# A nanobody against a bacterial histidine kinase

An aspartate sits midway along a helical patch on our target, a histidine kinase from an Actinomycetota bacterium, or possibly one domain of it. Around it lie more acids, a few basic and hydrophobic side chains, and a loop. What should a nanobody offer such a surface?

The target sequence: MLVEPTEPRERIVLECTRVCDRLRTLNSSRLATIADDTHDIAQRILLLDLRLEGRPVRDLPRLGDEVLEAQLRVVVADLLAVAGPNDDAVLAEAADALTDLRKSLP

The starting nanobody: DVQLVESGGGSVQAGGSLRLSCAASGRTSSIRYMAWFRQAPGKEREFVVAIHRKFGFTSYADSVKGRFTISVDNAKDTVYLQMNSLKPEDTAVYYCAATDGFSVYLEDIQYWGLGTQVTVSS

Co-folded model of the target and the binder:
Amino acid sequence: MLVEPTEPRERIVLECTRVCDRLRTLNSSRLATIADDTHDIAQRILLLDLRLEGRPVRDLPRLGDEVLEAQLRVVVADLLAVAGPNDDAVLAEAADALTDLRKSLP
Amino acid sequence: DVQLVESGGGSVQAGGSLRLSCAASGRTSSIRYMAWFRQAPGKEREFVVAIHRKFGFTSYADSVKGRFTISVDNAKDTVYLQMNSLKPEDTAVYYCAATDGFSVYLEDIQYWGLGTQVTVSS
């Protein structure tokens, strides 16, 4: 029996995988129904990463729906690479955002 | 179009609290973010706080973090700003803001309320 992870990094990896696996299976019509929400979550994760880096805020470009999975994977990977031992609260925010997106998927 | 109407402004002593409301009406289903900005006399309008209507994640200006709390009631298309531990520096006209875009930068806000005055005396 698998136990849901409580450690924020493990939660982020699991939830990102779940979201991305589902996004990959949606046809373009169904993807369009969640595309803006997916971009919002990816944009939020980018902002969390930039906050940890102390870098200026920038927008995540809104490109075609077909690249949303790749954009989400990149911002998640960047956040995980930047976060340090004292950043669990920020990582928990990202994990919660991914969980909320997963629950919104068709 | 979207109309935003603020209420709850007033005068209070330093250390006091106020709660602002902003009711949105019209074509509100496309609104993605709601926010509060403020403008003190002789200063430029500045960001205070924003909330994503669906996912509820928030961003606060450093100057208000820990003292101000934004919340949203989507059934009423209304956002609230609870302002605690108020300081004279918080004196300003507070503006409700909304956008269907992807950011809450001042130049990206599409809809503004008329503002409500908050005055904090020492």

All the structures and binding outcomes here come from computation, and none has been measured. Numbering runs sequentially along each chain, without an antibody scheme, and our aspartate is the target's Asp40. Each mutant is built on the best design so far and compared with it. We begin with a nanobody that the model cannot place confidently on the target.

## F55E/Y105W

We are deciding what to keep, so should F55E/Y105W bind worse than the start? Yes, it is predicted to. The binder trades a CDR2 ring for an acid and enlarges a CDR3 ring. More negative charge may suit an acidic site poorly, but neither design docks reliably, so we have no contacts to consult.

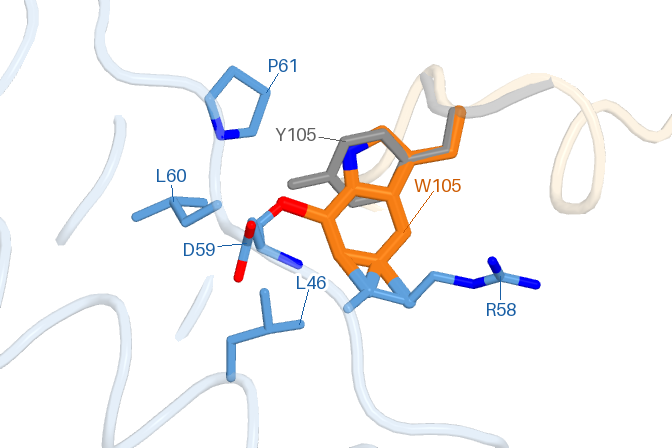
Y105W in overlay near target Arg58, Asp59 and Leu60, with the old side chain gray, the new one orange and target residues blue. Each close-up shows one of several predicted models, with close polar atoms joined by dashes; the discussion ignores those that don't recur across predictions.

## H52Y/F55H

Is H52Y/F55H a poorer binder than the start? Yes, the model expects so. In the binder's CDR2, position 52 grows and position 55 becomes more polar. The placement remains uncertain, leaving the decline unexplained.

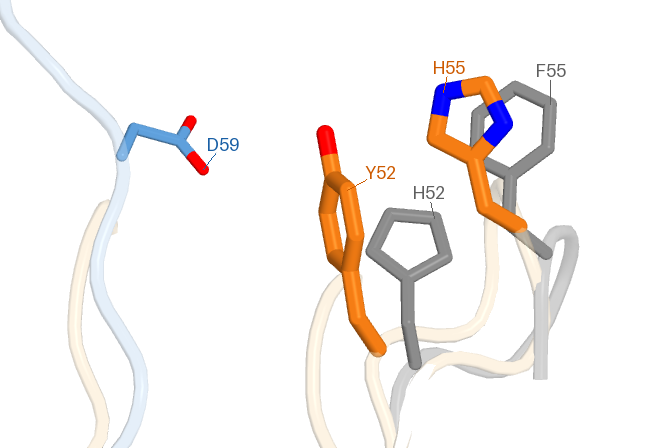
H52Y and F55H in overlay, with target Asp59.

## F55W/S59A

Is F55W/S59A worth pursuing? Yes, predicted binding is far better, and we carry both CDR2 mutations forward.

A well-defined complex now appears. The binder's Trp55 lies against target Asp37, Asp40 and Ile41, while its Ala59 meets target Leu47 and Val57. A broad indole can cover a helix surface, and a methyl group suits hydrophobic neighbors better than a hydroxyl does. Either or both may be responsible.

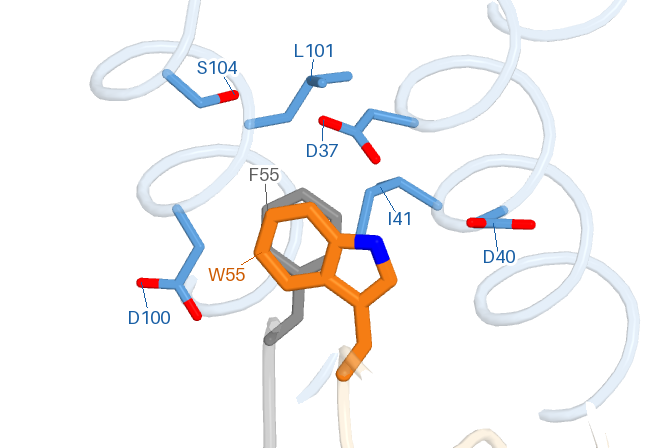
F55W beside target Asp37, Asp40 and Ile41.

## H52K/F57A

Which way, if any, would H52K/F57A move binding? Sharply downward in the prediction. In CDR2, the binder's His52 had hydrogen-bonded to target Asp40, and its Phe57 had rested on target Asp40, Gln43, Arg44 and Leu47. The mutant has no dependable pose. Alanine gives up most of that surface, and lysine may be too long for the bond, though we cannot separate the effects.

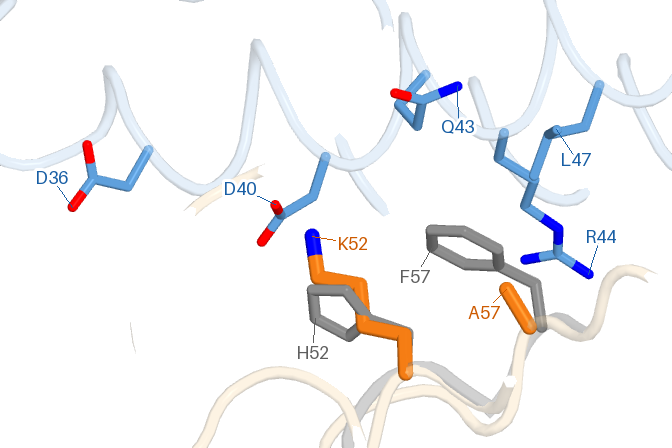
H52K and F57A in overlay, near target Asp40, Gln43, Arg44 and Leu47.

## F102P/S103G

Where does F102P/S103G land relative to the best design so far? Far below it in computed binding, with no settled placement. In CDR3, the binder's Phe102 had touched target Asp36, His39 and Arg62, and its Ser103 had hydrogen-bonded to target Asp59. Ring and hydroxyl both disappear, and proline followed by glycine could also reshape the loop.

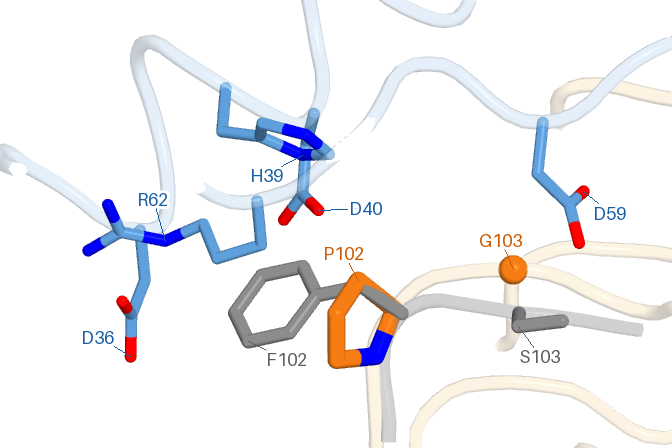
F102P and S103G in overlay, near target Asp36, His39, Asp59 and Arg62.

## F57L/Y105V

Consider F57L/Y105V. Does it raise, lower or preserve binding? The model says it lowers it greatly, and can no longer position the binder with confidence. Leucine replaces the CDR2 ring lying along the target helix. Valine replaces the binder's Tyr105, which had packed against target Arg58 and Asp59 and hydrogen-bonded with the latter. Smaller aliphatic groups may cover these surfaces too poorly.

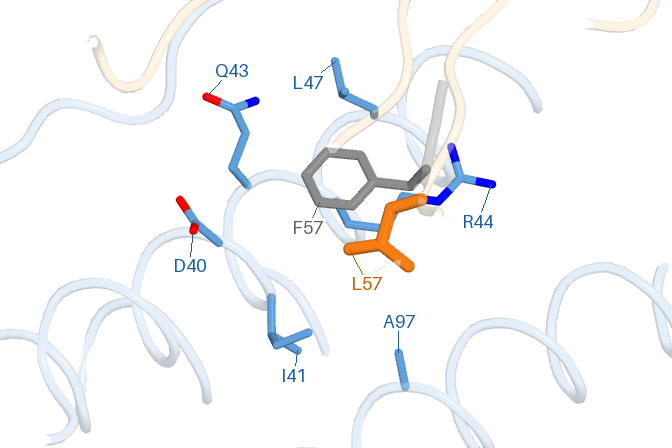
F57L beside target Asp40, Gln43, Arg44 and Leu47.

## Y33L/F102L

Should we expect Y33L/F102L to bind worse than the best design so far? Yes, much worse, and its docking is unreliable. The binder's Tyr33, in CDR1, had only grazed target Asp40 and Gln43, while its Phe102 lay against target Asp36, His39 and Arg62. Both rings are gone, so we cannot say which loss matters.

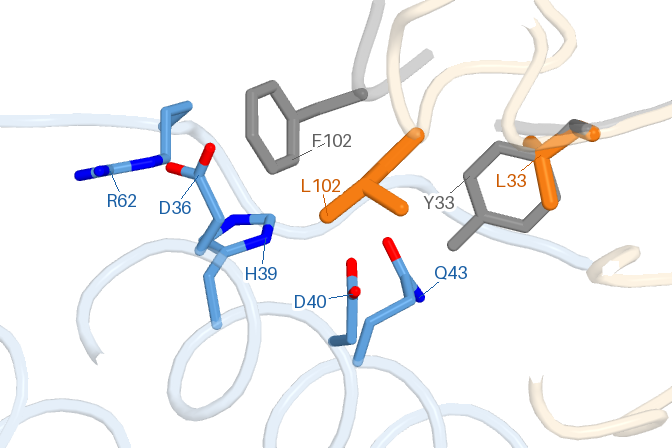
Y33L and F102L in overlay, near target Asp36, His39, Asp40, Gln43 and Arg62.

## S103R

Is S103R worse at binding than the best design so far? Yes, by a wide predicted margin, and the complex becomes uncertain. The binder's Ser103 had hydrogen-bonded to target Asp59. Arginine offers that acid an opposite charge, but perhaps only a short side chain can reach it without displacing CDR3.

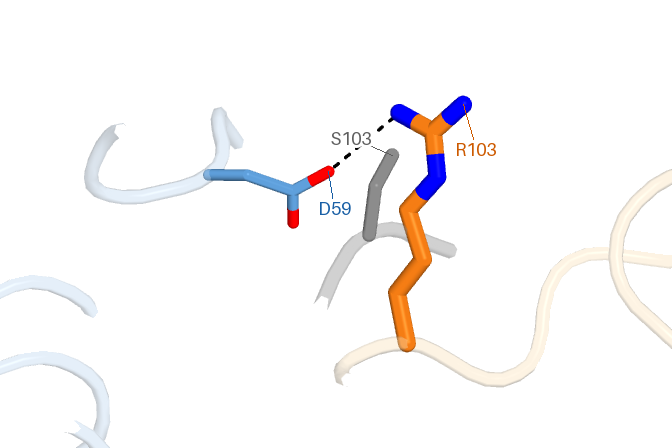
S103R with target Asp59.

## S30G/H52N

Does S30G/H52N deserve to be taken further? Yes, it is modelled to bind far better, and both mutations stay.

Binder position 30, in CDR1, has no lasting target contact before or after. Asn52 keeps the hydrogen bond to target Asp40 while shedding histidine's packing against it. The binder's Arg32 gains packing and a hydrogen bond to the backbone at target Asp36, and its Lys54 now touches target Asp37, though its Tyr105 loses a bond to the backbone of target Asp59. A compact amide may let the loops settle better, and glycine's flexibility could contribute.

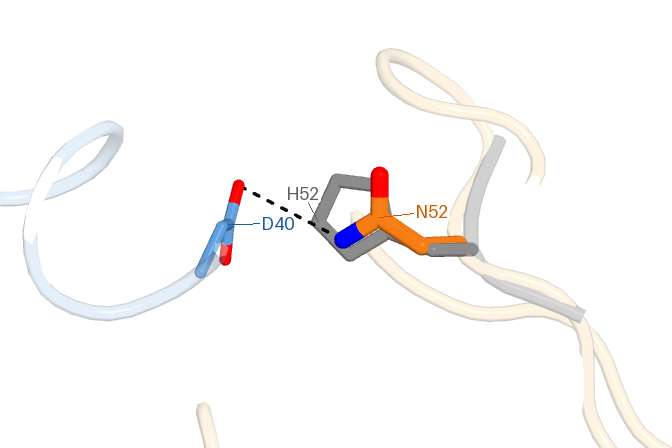
H52N with target Asp40.

## F57W/L106Y

In what direction would F57W/L106Y shift binding? Steeply down, by the computation. The binder's Trp57 still meets target Gln43, Arg44 and Leu47 but leaves Asp40. In CDR3, Tyr106 gives up leucine's packing and backbone hydrogen bond with target Asp59. Some new hydrogen bonds form, but the binder's Ala59 loses target Leu47, and its Lys65 approaches the like-charged target Arg51. The added bulk may unsettle the fit.

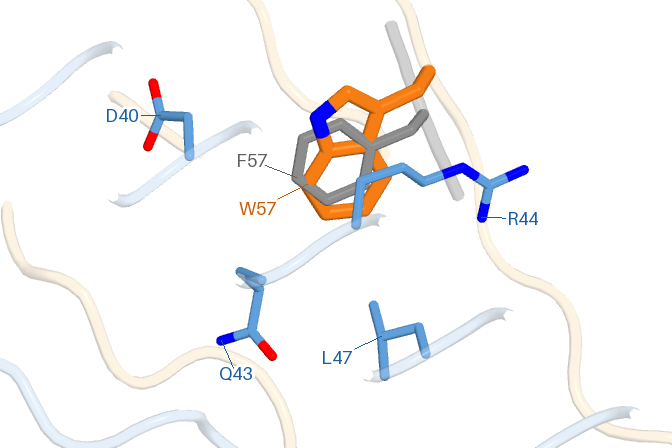
F57W beside target Asp40, Gln43, Arg44 and Leu47.

## L106P

Where does L106P fall against the best design so far? Above it in predicted binding, so we keep the proline.

This CDR3 residue also gives up its contacts with target Asp59, and proline has no backbone NH to donate. Meanwhile the binder's Tyr33 gains packing and a hydrogen bond with target Asp40, and its Phe102 moves from target Asp36 to Gln43. Other contacts lapse, including binder Phe57's with target Gln43. The benefit seems indirect, perhaps from a stiffer loop presenting its neighbors better.

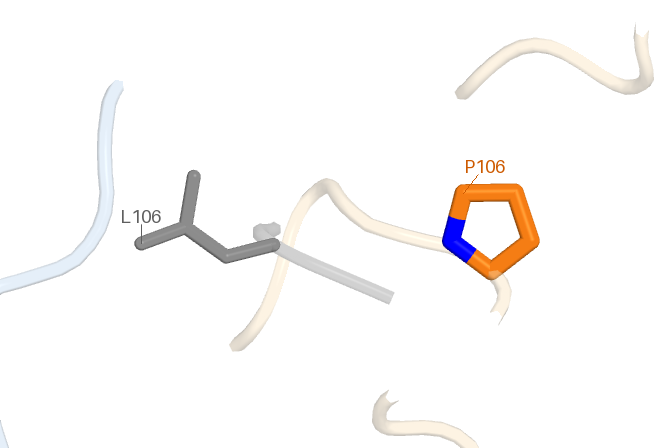
L106P in overlay, with no target residue near enough to draw.

## N52H

Now take N52H. Does binding rise, fall or hold? It is predicted to fall a long way. The binder's Asn52 had hydrogen-bonded to target Asp40, and restoring histidine leaves no trustworthy pose. Histidine made that bond in an earlier design, so the difficulty may be fitting its ring into the present arrangement. This single mutation supports asparagine in its own right.

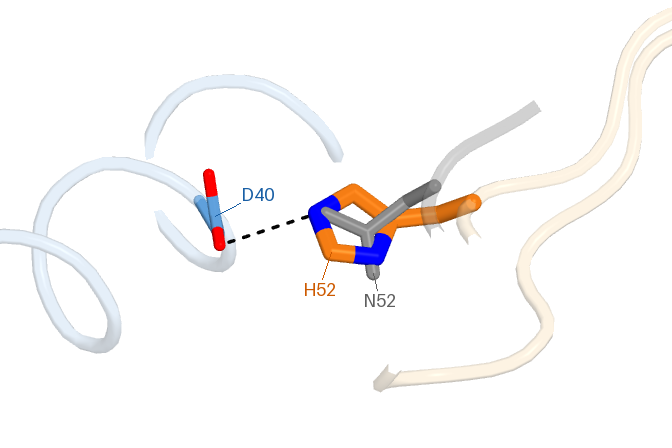
N52H with target Asp40.

## R32I

Would R32I be expected to bind worse than the best design so far? Yes, far worse, with no clear docking position. The binder's Arg32, in CDR1, had leaned on target Asp36 and formed salt bridges with Asp37 and Asp40. Isoleucine can neither balance those charges nor donate side-chain hydrogen bonds, which plausibly explains the loss.

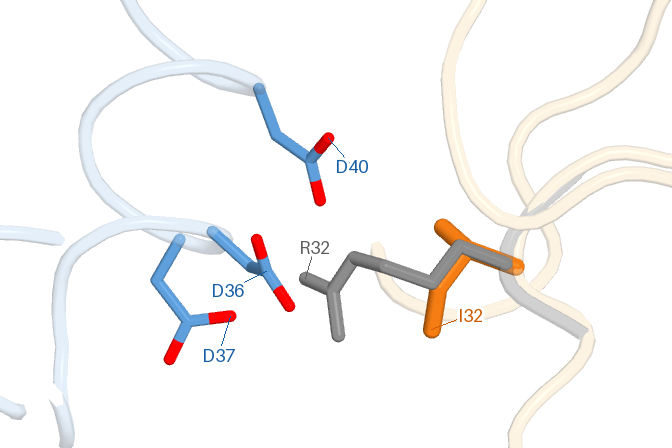
R32I in overlay, near target Asp36, Asp37 and Asp40.

## Y33K/S103K

Does Y33K/S103K bind less well than the best design so far? Yes, much less well in the model. The binder's Tyr33 had packed and hydrogen-bonded with target Asp40, whereas Lys33 finds no steady partner. Lys103 only brushes target Asp59, losing serine's hydrogen bond, and binder Val104 and Tyr105 let go of that acid too. Positive charge apparently cannot replace well-placed hydroxyls.

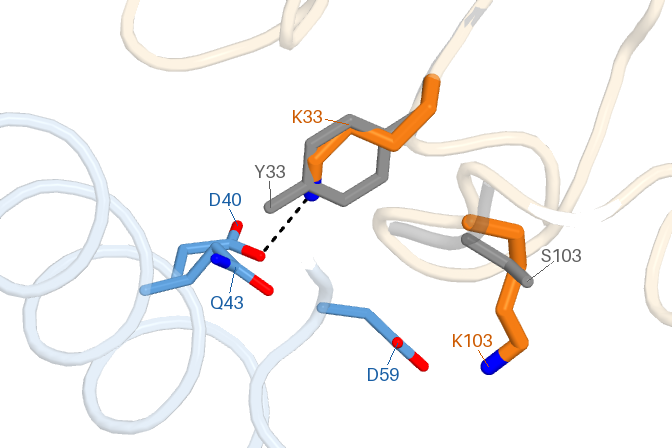
Y33K and S103K with target Asp40, Gln43 and Asp59.

## F102L/V104L

Is F102L/V104L worth pursuing? Not for binding, which is computed to be about the same, so we leave it behind.

In CDR3, Leu102 keeps target Gln43 and exchanges Asp59 for Leu47. Leu104 packs against target Val57 and Arg58 but loses valine's backbone bond to Asp59, which binder Ser103 and Tyr105 also release. New packing may offset the lost bonds. In this setting, at least, position 102 can do without a ring.

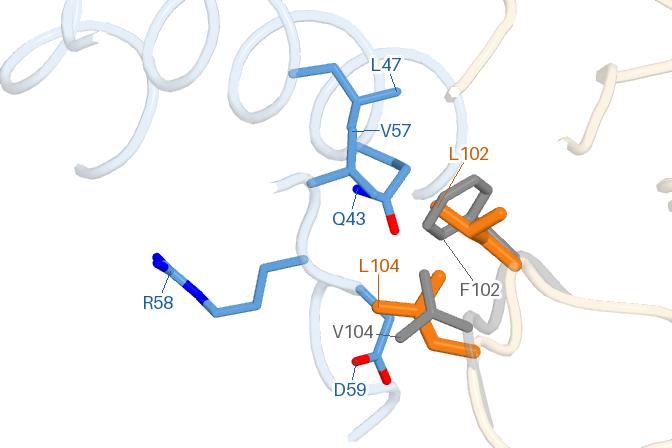
F102L and V104L among target Gln43, Leu47, Val57, Arg58 and Asp59.

## R32K

Which way does R32K take binding? Strongly downward, according to the model. The binder's Lys32 retains the salt bridge to target Asp40 but loses arginine's bridge to Asp37 and its packing on Asp36. The charge is unchanged, so shape probably matters: a broad guanidinium group can span neighboring acids more readily than lysine's tip can.

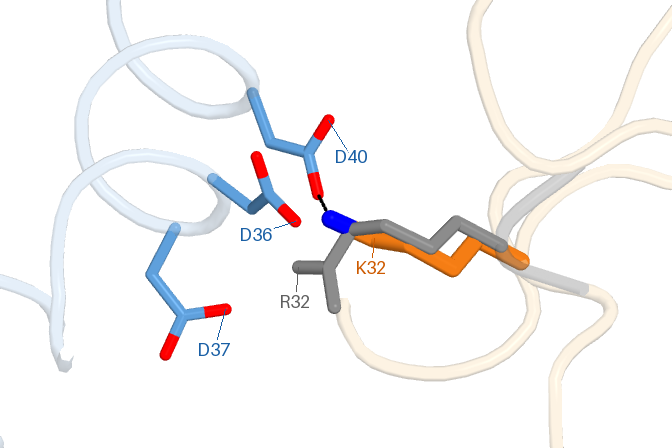
R32K with target Asp36, Asp37 and Asp40.

## A59V/F102H

How does A59V/F102H place against the best design so far? Far beneath it in predicted binding. The binder's Val59 touches target Leu47 and Val57 as alanine did, but its framework residue Phe47 loses target Val57. His102 leaves target Gln43 and Asp59 to hydrogen-bond with Asp36, His39 and Arg62. Those bonds do not rescue the mutant. Valine may crowd its neighbors, or histidine may draw CDR3 out of place.

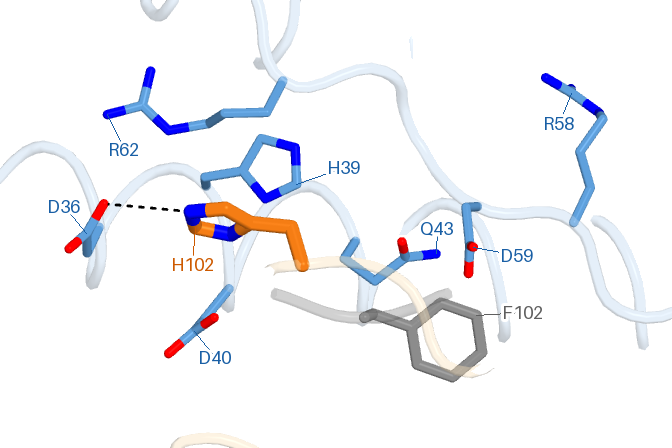
F102H among target Asp36, His39, Gln43, Asp59 and Arg62.

## F57Y/F102Y

Consider F57Y/F102Y. Is binding strengthened, weakened or preserved? Greatly weakened, the model predicts, and the binder shifts on the target. Its Tyr57 keeps target Arg44 but loses Asp40 and Leu47, and its Ala59 loses target Val57. Its Tyr102 holds target Gln43 and Asp59 and adds Leu47. The lost packing suggests that a hydroxyl fits poorly at position 57, though both mutations may contribute.

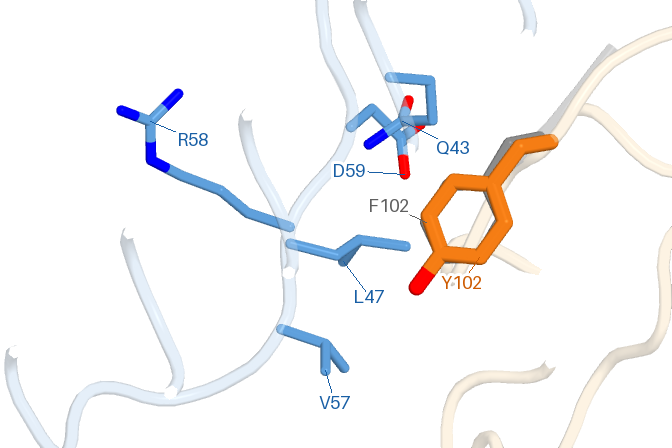
F102Y among target Gln43, Leu47 and Asp59.

## A59S

Should A59S bind worse than the best design so far? Yes, it is expected to, and we keep alanine. The binder's Ser59 stays against target Leu47 but loses Val57, and new contacts from binder Phe102 to target Leu47 and Arg58 do not compensate. A hydroxyl seems less suited to this hydrophobic spot. Alanine therefore probably contributed to the earlier gain from F55W/S59A.

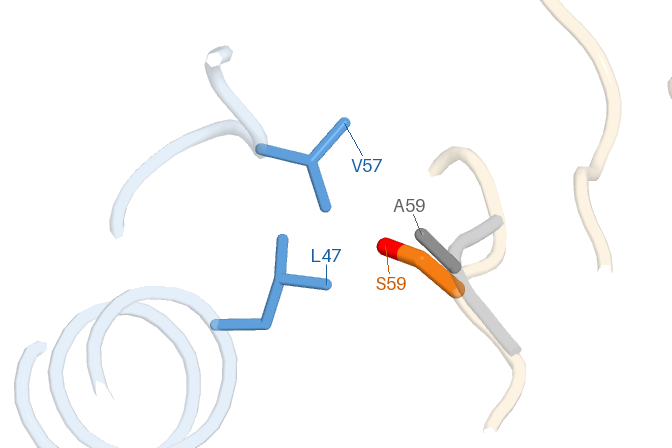
A59S with target Leu47 and Val57.

## What does this target want?

The best design overall carries S30G/H52N/F55W/S59A/L106P. It is predicted to bind far better than the start, through a confidently modelled interface.

Its sequence: DVQLVESGGGSVQAGGSLRLSCAASGRTSGIRYMAWFRQAPGKEREFVVAINRKWGFTAYADSVKGRFTISVDNAKDTVYLQMNSLKPEDTAVYYCAATDGFSVYPEDIQYWGLGTQVTVSS

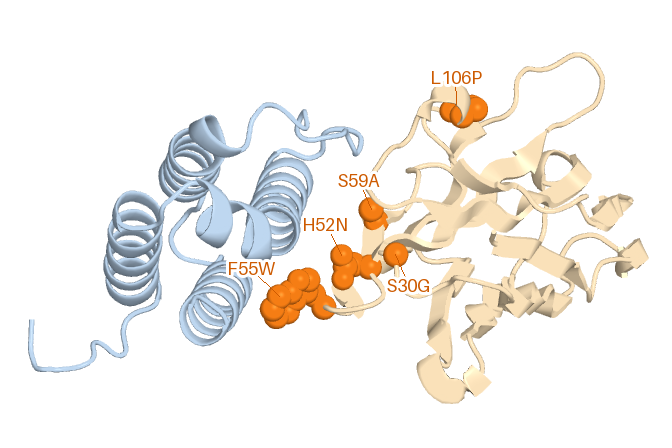
The whole final complex, with the target pale blue, the binder pale orange and side chains that differ from the start as orange spheres.

Around target Asp37 and Asp40, the predictions favor precisely shaped polar partners. The binder's Arg32 bridges these acids, Lys54 pairs with Asp37, and Tyr33 and Asn52 hydrogen-bond to Asp40. Single mutations support arginine at 32 and asparagine at 52 most directly.

Next to them, the predictions favor close packing. The binder's Trp55 covers target Asp37, Asp40, Ile41 and Asp100, and its Phe57 lies across target Asp40, Arg44 and Leu47. Every replacement of Phe57 fared poorly, though always alongside another mutation. Target Leu47 and Val57 suit a small nonpolar residue such as binder Ala59, with framework Phe47 also touching Val57.

At the target's loop, the favored CDR3 has a hydrophobic residue at 102, a short hydrogen-bonding serine at 103, and Val104's backbone and Tyr105's ring against target Asp59. Proline at 106 appears to help without touching the target. The binder's Asp108 remains close to the like-charged target Asp59, an untested liability.

The predictions discourage long basic residues at binder position 103, a ring at 52, a hydroxyl at 59, and even the conservative lysine at 32. On this acidic site, they favor charge only when the side chain carrying it also fits.